Substitutions in a minibinder against an ABM domain-containing protein

The target is an ABM domain-containing protein from Actinomycetes.

Target sequence: MDNHYVVIIPIEIDDESEDAYLAMWQDGAELMAAQPGFVRASMFRTVVPGSRFTLVTVAEWETAGHWAEAMNVCPMLAQRTAVVHASGYEAIRTVLPRSEKGGTRTAG

Starting binder: MERPEEVIEELRPLVARAVREGGANPILAKFVRRSLEFAISQYDDEEVLEELRSLLEIIYREFRKHGLSPDDQ

Modelled complex:
């Protein structure tokens, strides 16, 4: 089953602090990448003016247990100073492009 | 904003771990340095800042001891 545990982390941060936050985020993500069950992490920046959350992290783990163990190894309290209502999720519906419906590719 | 005493108490063991591991885990040392620098930028209580700067000096001393540049980490 490839239904990963997905942590979505909205971040509210001012322009003056953004570069320092991103540098800290990158180093923390590299530590997490060495932990069992890490799949990927992406940092998204809004392209919509006036958005409350200028940054959002989406991190994927094989299981919630892997994520919990990683947080025990390296707590990230300094990053949490800007975090608003982070939570974990699993996909319950997935839709693929229609072009793959008629294609010859099978699994992959 | 997280309470500064909670941030300090979580960073303190990470500082100790970064010192203990030294050059064997340079990513941890860089992460801890940047976390301390970020925390210092977020608080304005002088007692909090004194504590955070004390921790940061420990990390800078370890960088110098192991020949690690803050910019290379």
């Amino acid at each position: 089953m490839d239904n990963h545990y997905v942590v979505i982390i909205p971040i509210e941060i001012d322009d003056e602090s953004e570069d320092a936050y991103l540098a800290m985020w990158q180093d923390g993500a590299e530590l997490m990448a060495a932990q069992p069950g890490f799949v990927r992490a992406s940092m998204f920046r809004t392209v919509v003016p006036g958005s409350r959350f200028t940054l959002v992290t989406v991190a994927e783990w094989e299981t919630a247990g892997h994520w919990a163990e990683a947080m025990n190894v390296c707590p990230m309290l300094a990053q949490r100073t800007a975090v608003v209502h982070a939570s974990g999720y699993e996909a319950i519906r997935t839709v693929l492009p229609r072009s793959e419906k008629g294609g010859t590719r099978t699994a992959g | 904003m997280e309470r500064p005493e909670e941030v300090i108490e979580e960073l303190r063991p990470l500082v100790a771990r970064a010192v203990r591991e030294g050059g064997a885990n340079p990513i941890l040392a860089k992460f801890v340095r940047r976390s301390l620098e970020f925390a210092i930028s977020q608080y304005d209580d002088e007692e909090v800042l004194e504590e955070l700067r004390s921790l940061l000096e420990i990390i800078y001393r370890e960088f110098r001891k192991h020949g690690l540049s803050p910019d290379d980490q």

All structures and effects on binding described here are computer predictions, not measurements.

1. What happens with R34I, in the binder's second helix? Result: Computed binding goes down sharply, and the starting design stays. Binder Arg34 forms a salt bridge with target Asp27 and a hydrogen bond to the backbone of target Ala23. Isoleucine still touches target Met24 and Asp27 but can make neither bond. The binder also shifts, and its Lys30 loses its own bridge to Asp27.

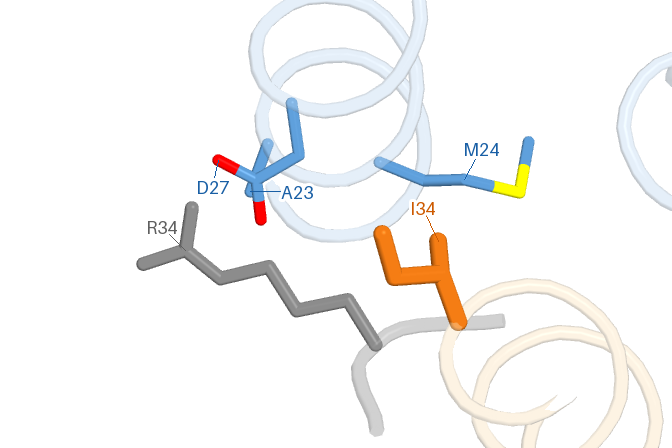
R34I beside target Ala23, Met24 and Asp27, with the old side chain gray, the new one orange and target residues blue. The close-ups each come from a single predicted structure, whose polar contacts are dashed; the text goes by what most predictions agree on, which may be fewer bonds.

2. How does F31Y/R34L fare, on the same helix? Result: It ranks worse than the start and is dropped. Tyrosine keeps most of binder Phe31's contacts but loses target Cys74, while leucine gives up the polar bonds of binder Arg34. Either substitution could account for the decline.

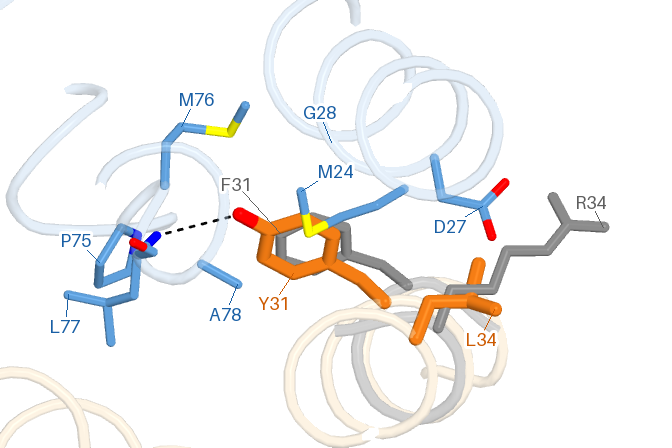
F31Y/R34L among target residues including Met24, Asp27, Gly28 and Met76.

3. What does R17P do in the first helix? Result: It is predicted to be tolerated, with no clear gain, and is not kept. The hydrogen bond from binder Arg17 to the backbone of target Val73 disappears. New contacts may compensate: binder Val7 meets target Leu77 and Ala78, and binder Glu10 bonds to the backbone of target Met76.

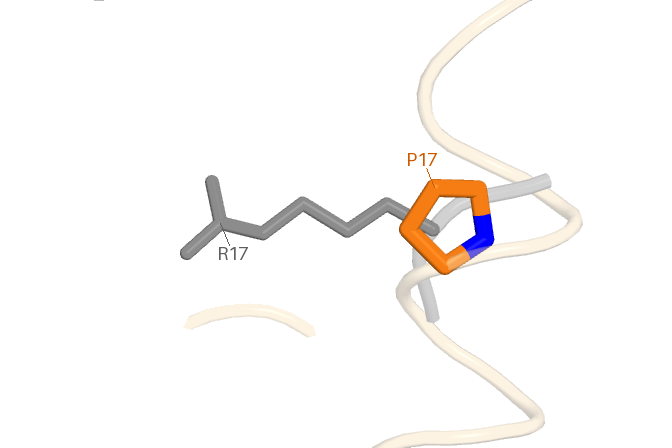
R17P, with the old binder laid onto the new pose and no target residue close enough to draw.

4. And F38L/Q42E, toward the end of the second helix? Result: This variant comes out far behind the start in the prediction. Binder Phe38 lies against target Ile13, Ala20, Tyr21 and Met24, and binder Gln42 hydrogen-bonds to target Ser17. The variant cannot be placed reliably, so poorer filling of that hydrophobic patch is only a guess, and the new charge may matter too.

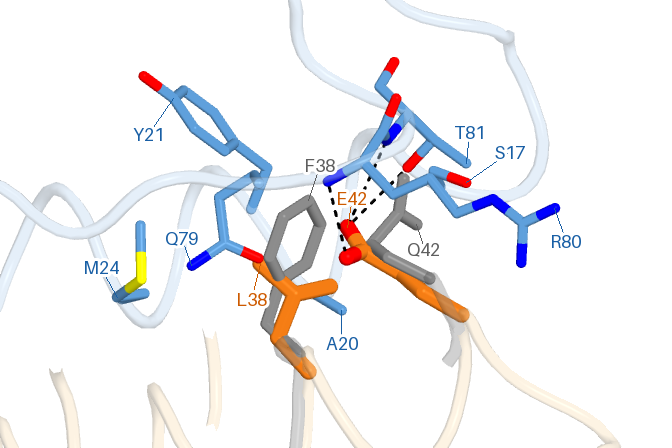
F38L/Q42E near target Ser17, Ala20, Tyr21 and Met24.

5. What if R34W puts an aromatic side chain on the second helix? Result: It is predicted to be severely damaging, and the start remains the best design so far. No dependable binding arrangement emerges. Tryptophan is bulky and uncharged, so it presumably cannot replace arginine as a partner for target Asp27.

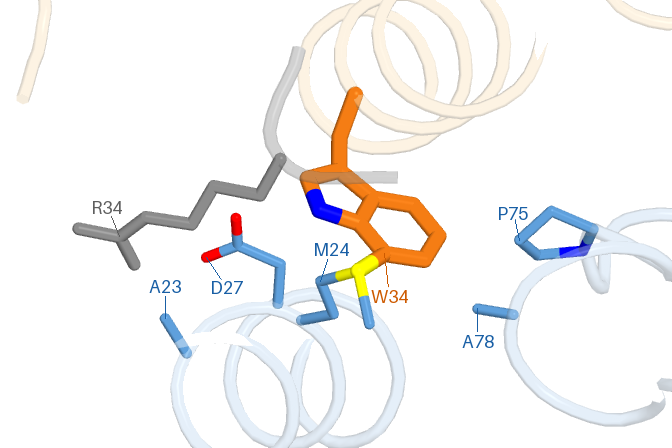
R34W with target Ala23, Met24, Asp27, Pro75 and Ala78.

6. Where does I27L/K30R, early in the second helix, take the design? Result: Computed binding goes up greatly, making this the best design so far. Binder Ile27 touches only target Leu31, whereas leucine also reaches target Asp27 and Glu30. Binder Arg30 keeps lysine's salt bridge to Asp27. Leucine's shape may fit better, and arginine's broad charged group may pair better with the carboxylate, but their shares of the gain are unknown.

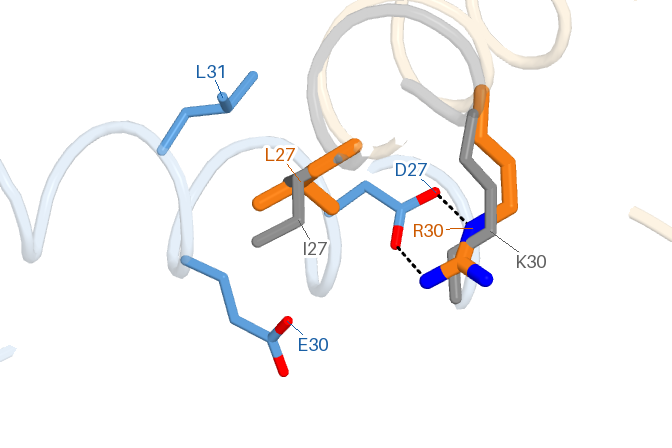
I27L/K30R facing target Asp27, Glu30 and Leu31.

7. With those substitutions carried forward, what comes of L27A/R30I? Result: The variant ranks far worse. Binder Ala27 only grazes target Leu31, and binder Ile30 hardly reaches target Asp27, with no charge to offer it. Losing packing and a salt bridge together probably explains the size of the fall.

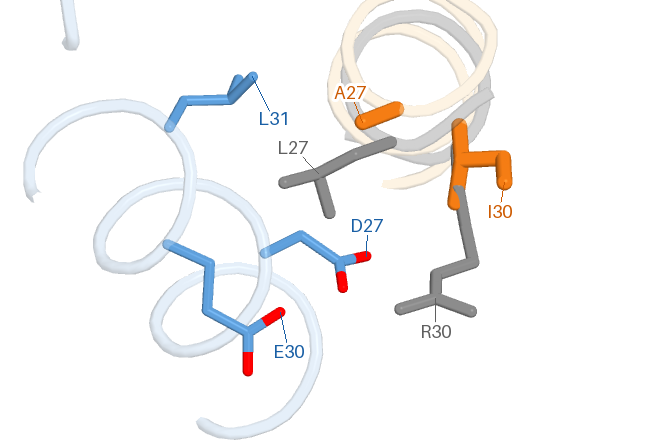
L27A/R30I facing target Asp27, Glu30 and Leu31.

8. How does L27Y compare with the best design so far? Result: It comes out far behind in the prediction. Tyrosine keeps contact with target Glu30 and Leu31 but loses target Asp27. Its long, rigid ring may fit this spot less well than leucine's compact branch.

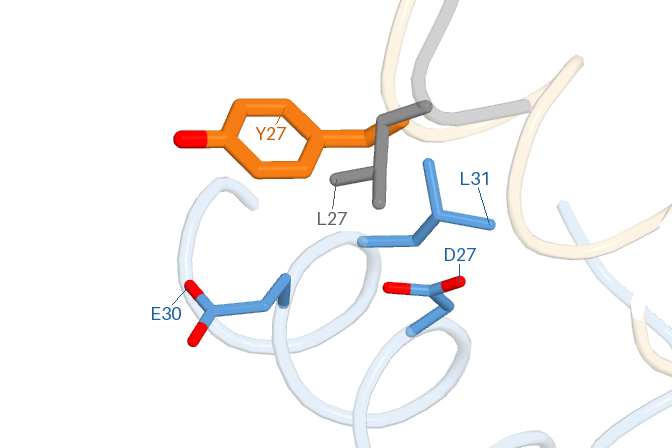
L27Y beside target Asp27, Glu30 and Leu31.

9. What about L27A alone? Result: Computed binding goes down, so leucine stays. Alanine merely brushes target Leu31 and no longer reaches target Asp27 or Glu30. The decline is smaller than with L27A/R30I, suggesting that binder Leu27 and Arg30 each contribute.

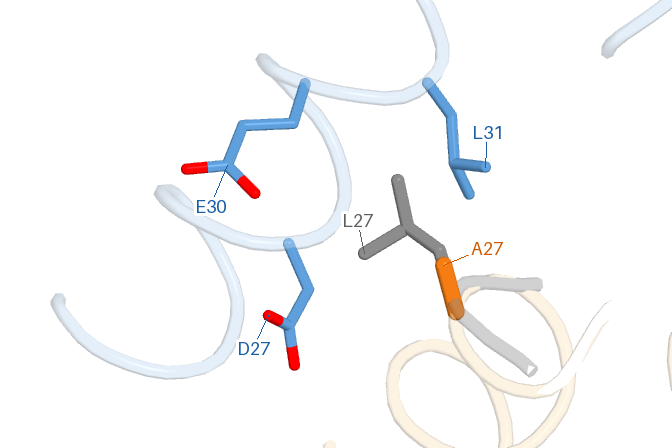
L27A beside target Asp27, Glu30 and Leu31.

10. What is the effect of S35F, midway along the second helix? Result: It ranks worse and is set aside. Binder Ser35 makes only glancing contact with target Met24 and Ala78, while phenylalanine rests against target Met24 and Thr81. However, binder Glu2 and Glu10 lose their packing with target Arg80 and Leu77, respectively, so the added bulk may disturb the fit elsewhere.

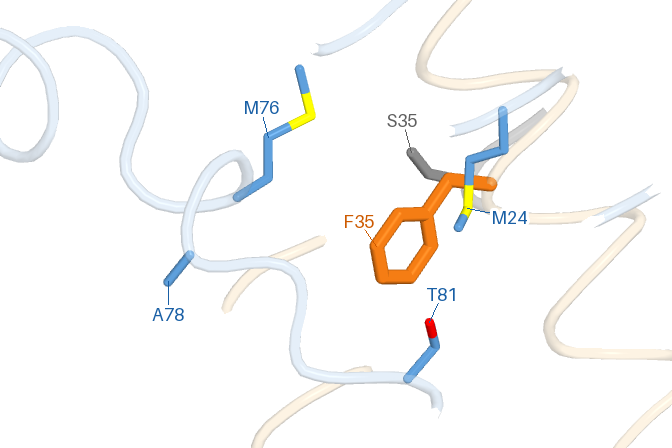
S35F among target Met24, Met76, Ala78 and Thr81.

11. How does the design respond to L27H/F38L? Result: The pair is predicted to be highly damaging and is discarded. Its position on the target is too uncertain to read contacts from. Both substitutions alter hydrophobic packing residues, and although F38L also appears in variant 4, neither variant isolates its effect.

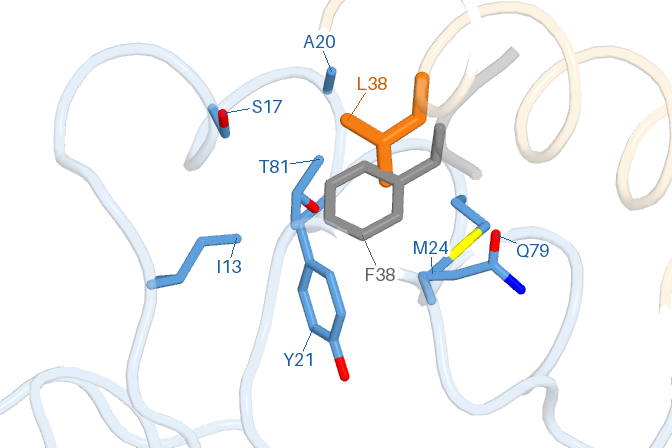
F38L near target residues including Ile13, Ala20, Tyr21 and Met24.

12. What follows from E10G, in the first helix? Result: It comes out ahead in the prediction and becomes the best design so far. Binder Glu10 lies against target Leu77, whereas glycine only skims target Pro75 and Leu77, and binder Leu14 gains contact with target Cys74. Removing a charged side chain may let the helix settle against this largely nonpolar surface, despite glycine's usual cost to helix stability.

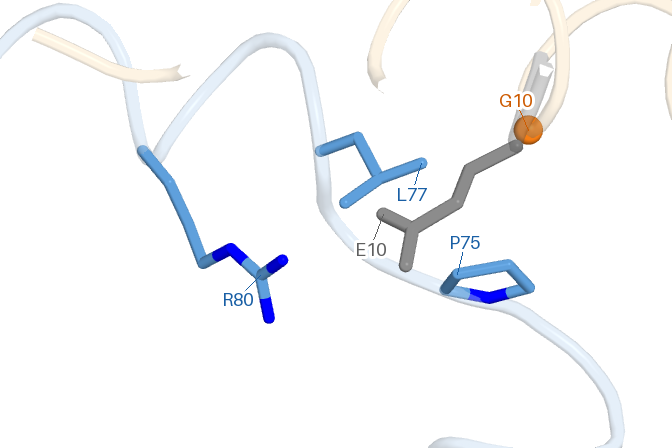
E10G near target Pro75, Leu77 and Arg80.

13. With binder Gly10 retained, what does R20A do in the first helix? Result: Computed binding is about level, and arginine stays. Neither side chain has lasting contact with the target, which probably explains the indifference.

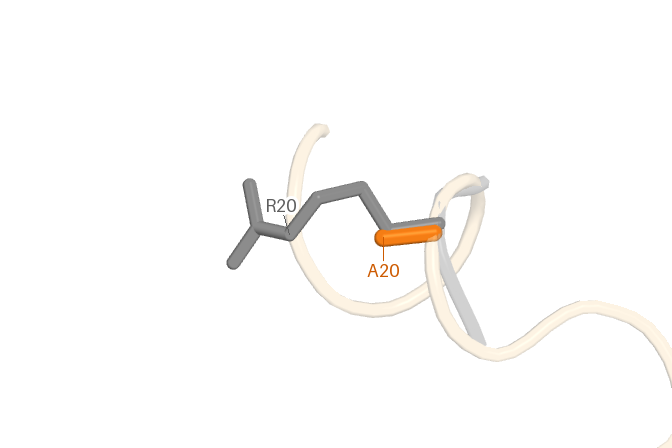
R20A, with no target residue near enough to draw.

14. And L36I, in the second helix? Result: It ranks about the same and is not adopted. The side chain branches differently, but neither version engages the target consistently.

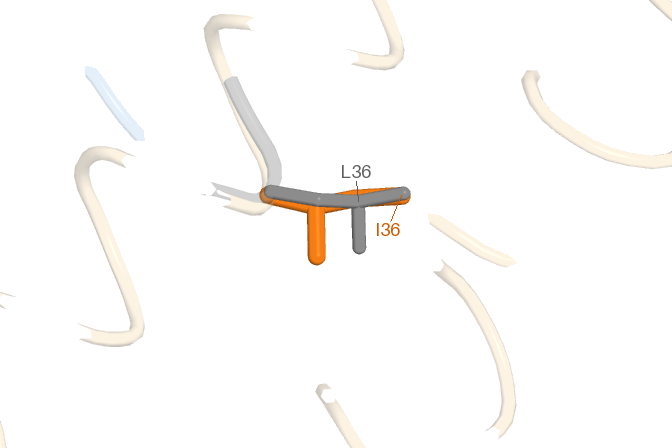
L36I, with no target residue within drawing range.

15. What does R30M/R34D bring to the second helix? Result: Computed binding drops steeply, and both arginines stay. Binder Arg30 and Arg34 each form a salt bridge with target Asp27. Methionine removes one positive charge and aspartate reverses the other, plausibly repelling Asp27, though there is no trustworthy bound structure to show it.

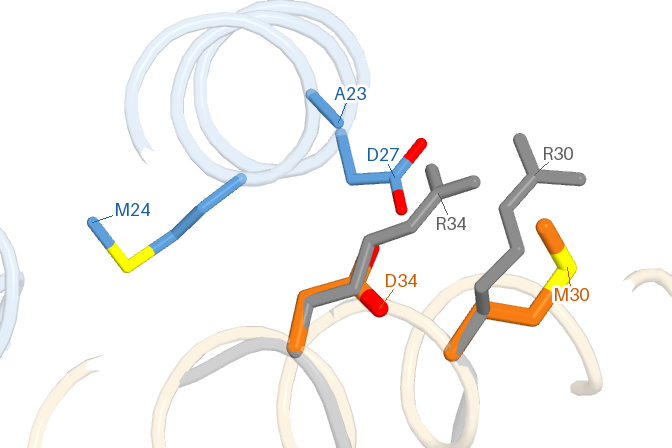
R30M/R34D laid onto the earlier design's pose, beside target Ala23, Met24 and Asp27.

16. How does V7S, in the first helix, turn out? Result: It comes out behind in the prediction and is not kept. Binder Val7 rests against target Leu77, while the smaller, polar serine only brushes target Gln79. The binder shifts, gaining some contacts but losing others, including the salt bridge from its Glu2 to target Arg80. Valine may help hold this helix in place.

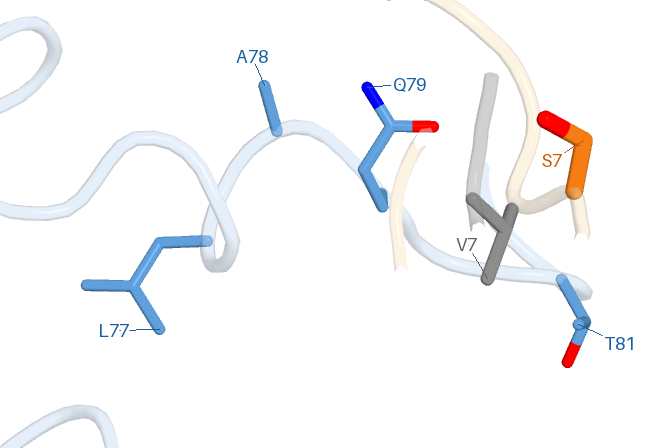
V7S near target Leu77, Ala78, Gln79 and Thr81.

The best design overall is variant 12, carrying E10G/I27L/K30R, and its predicted binding is far better than that of the start.

Final binder: MERPEEVIEGLRPLVARAVREGGANPLLARFVRRSLEFAISQYDDEEVLEELRSLLEIIYREFRKHGLSPDDQ

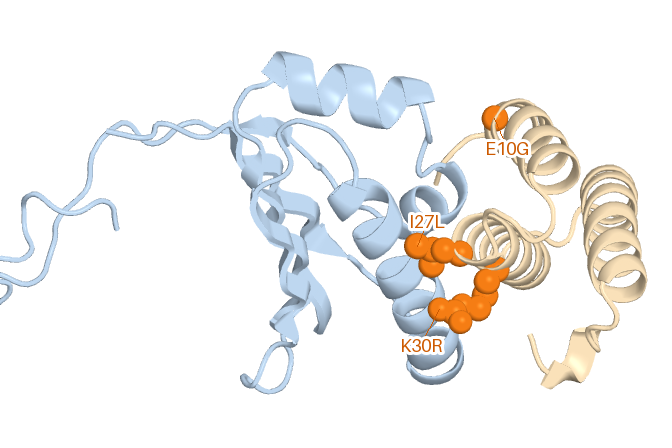
The final complex, with the target pale blue, the binder pale orange and side chains that differ from the start as orange spheres.

What, then, does this target want from a binder? The predictions favor positive side chains at binder positions 30 and 34, here both arginine, paired with target Asp27. They favor hydrophobic packing along the same helix: leucine at 27 against target Asp27, Glu30 and Leu31, phenylalanine at 31 among target Met24, Leu31, Cys74 and Met76, and phenylalanine at 38 on the patch around target Tyr21. The case for the phenylalanines is less direct, since neither is changed alone.

On the first helix, the predictions favor nonpolar valine at 7 against target Leu77, and glycine over glutamate at 10, with binder Leu14 reaching target Cys74 and Pro75. They disfavor removing or reversing the charges facing target Asp27, as well as alanine or tyrosine at binder position 27, a bulky ring at 35 and serine at 7. The substitutions tried at binder positions 17, 20 and 36 make little computed difference.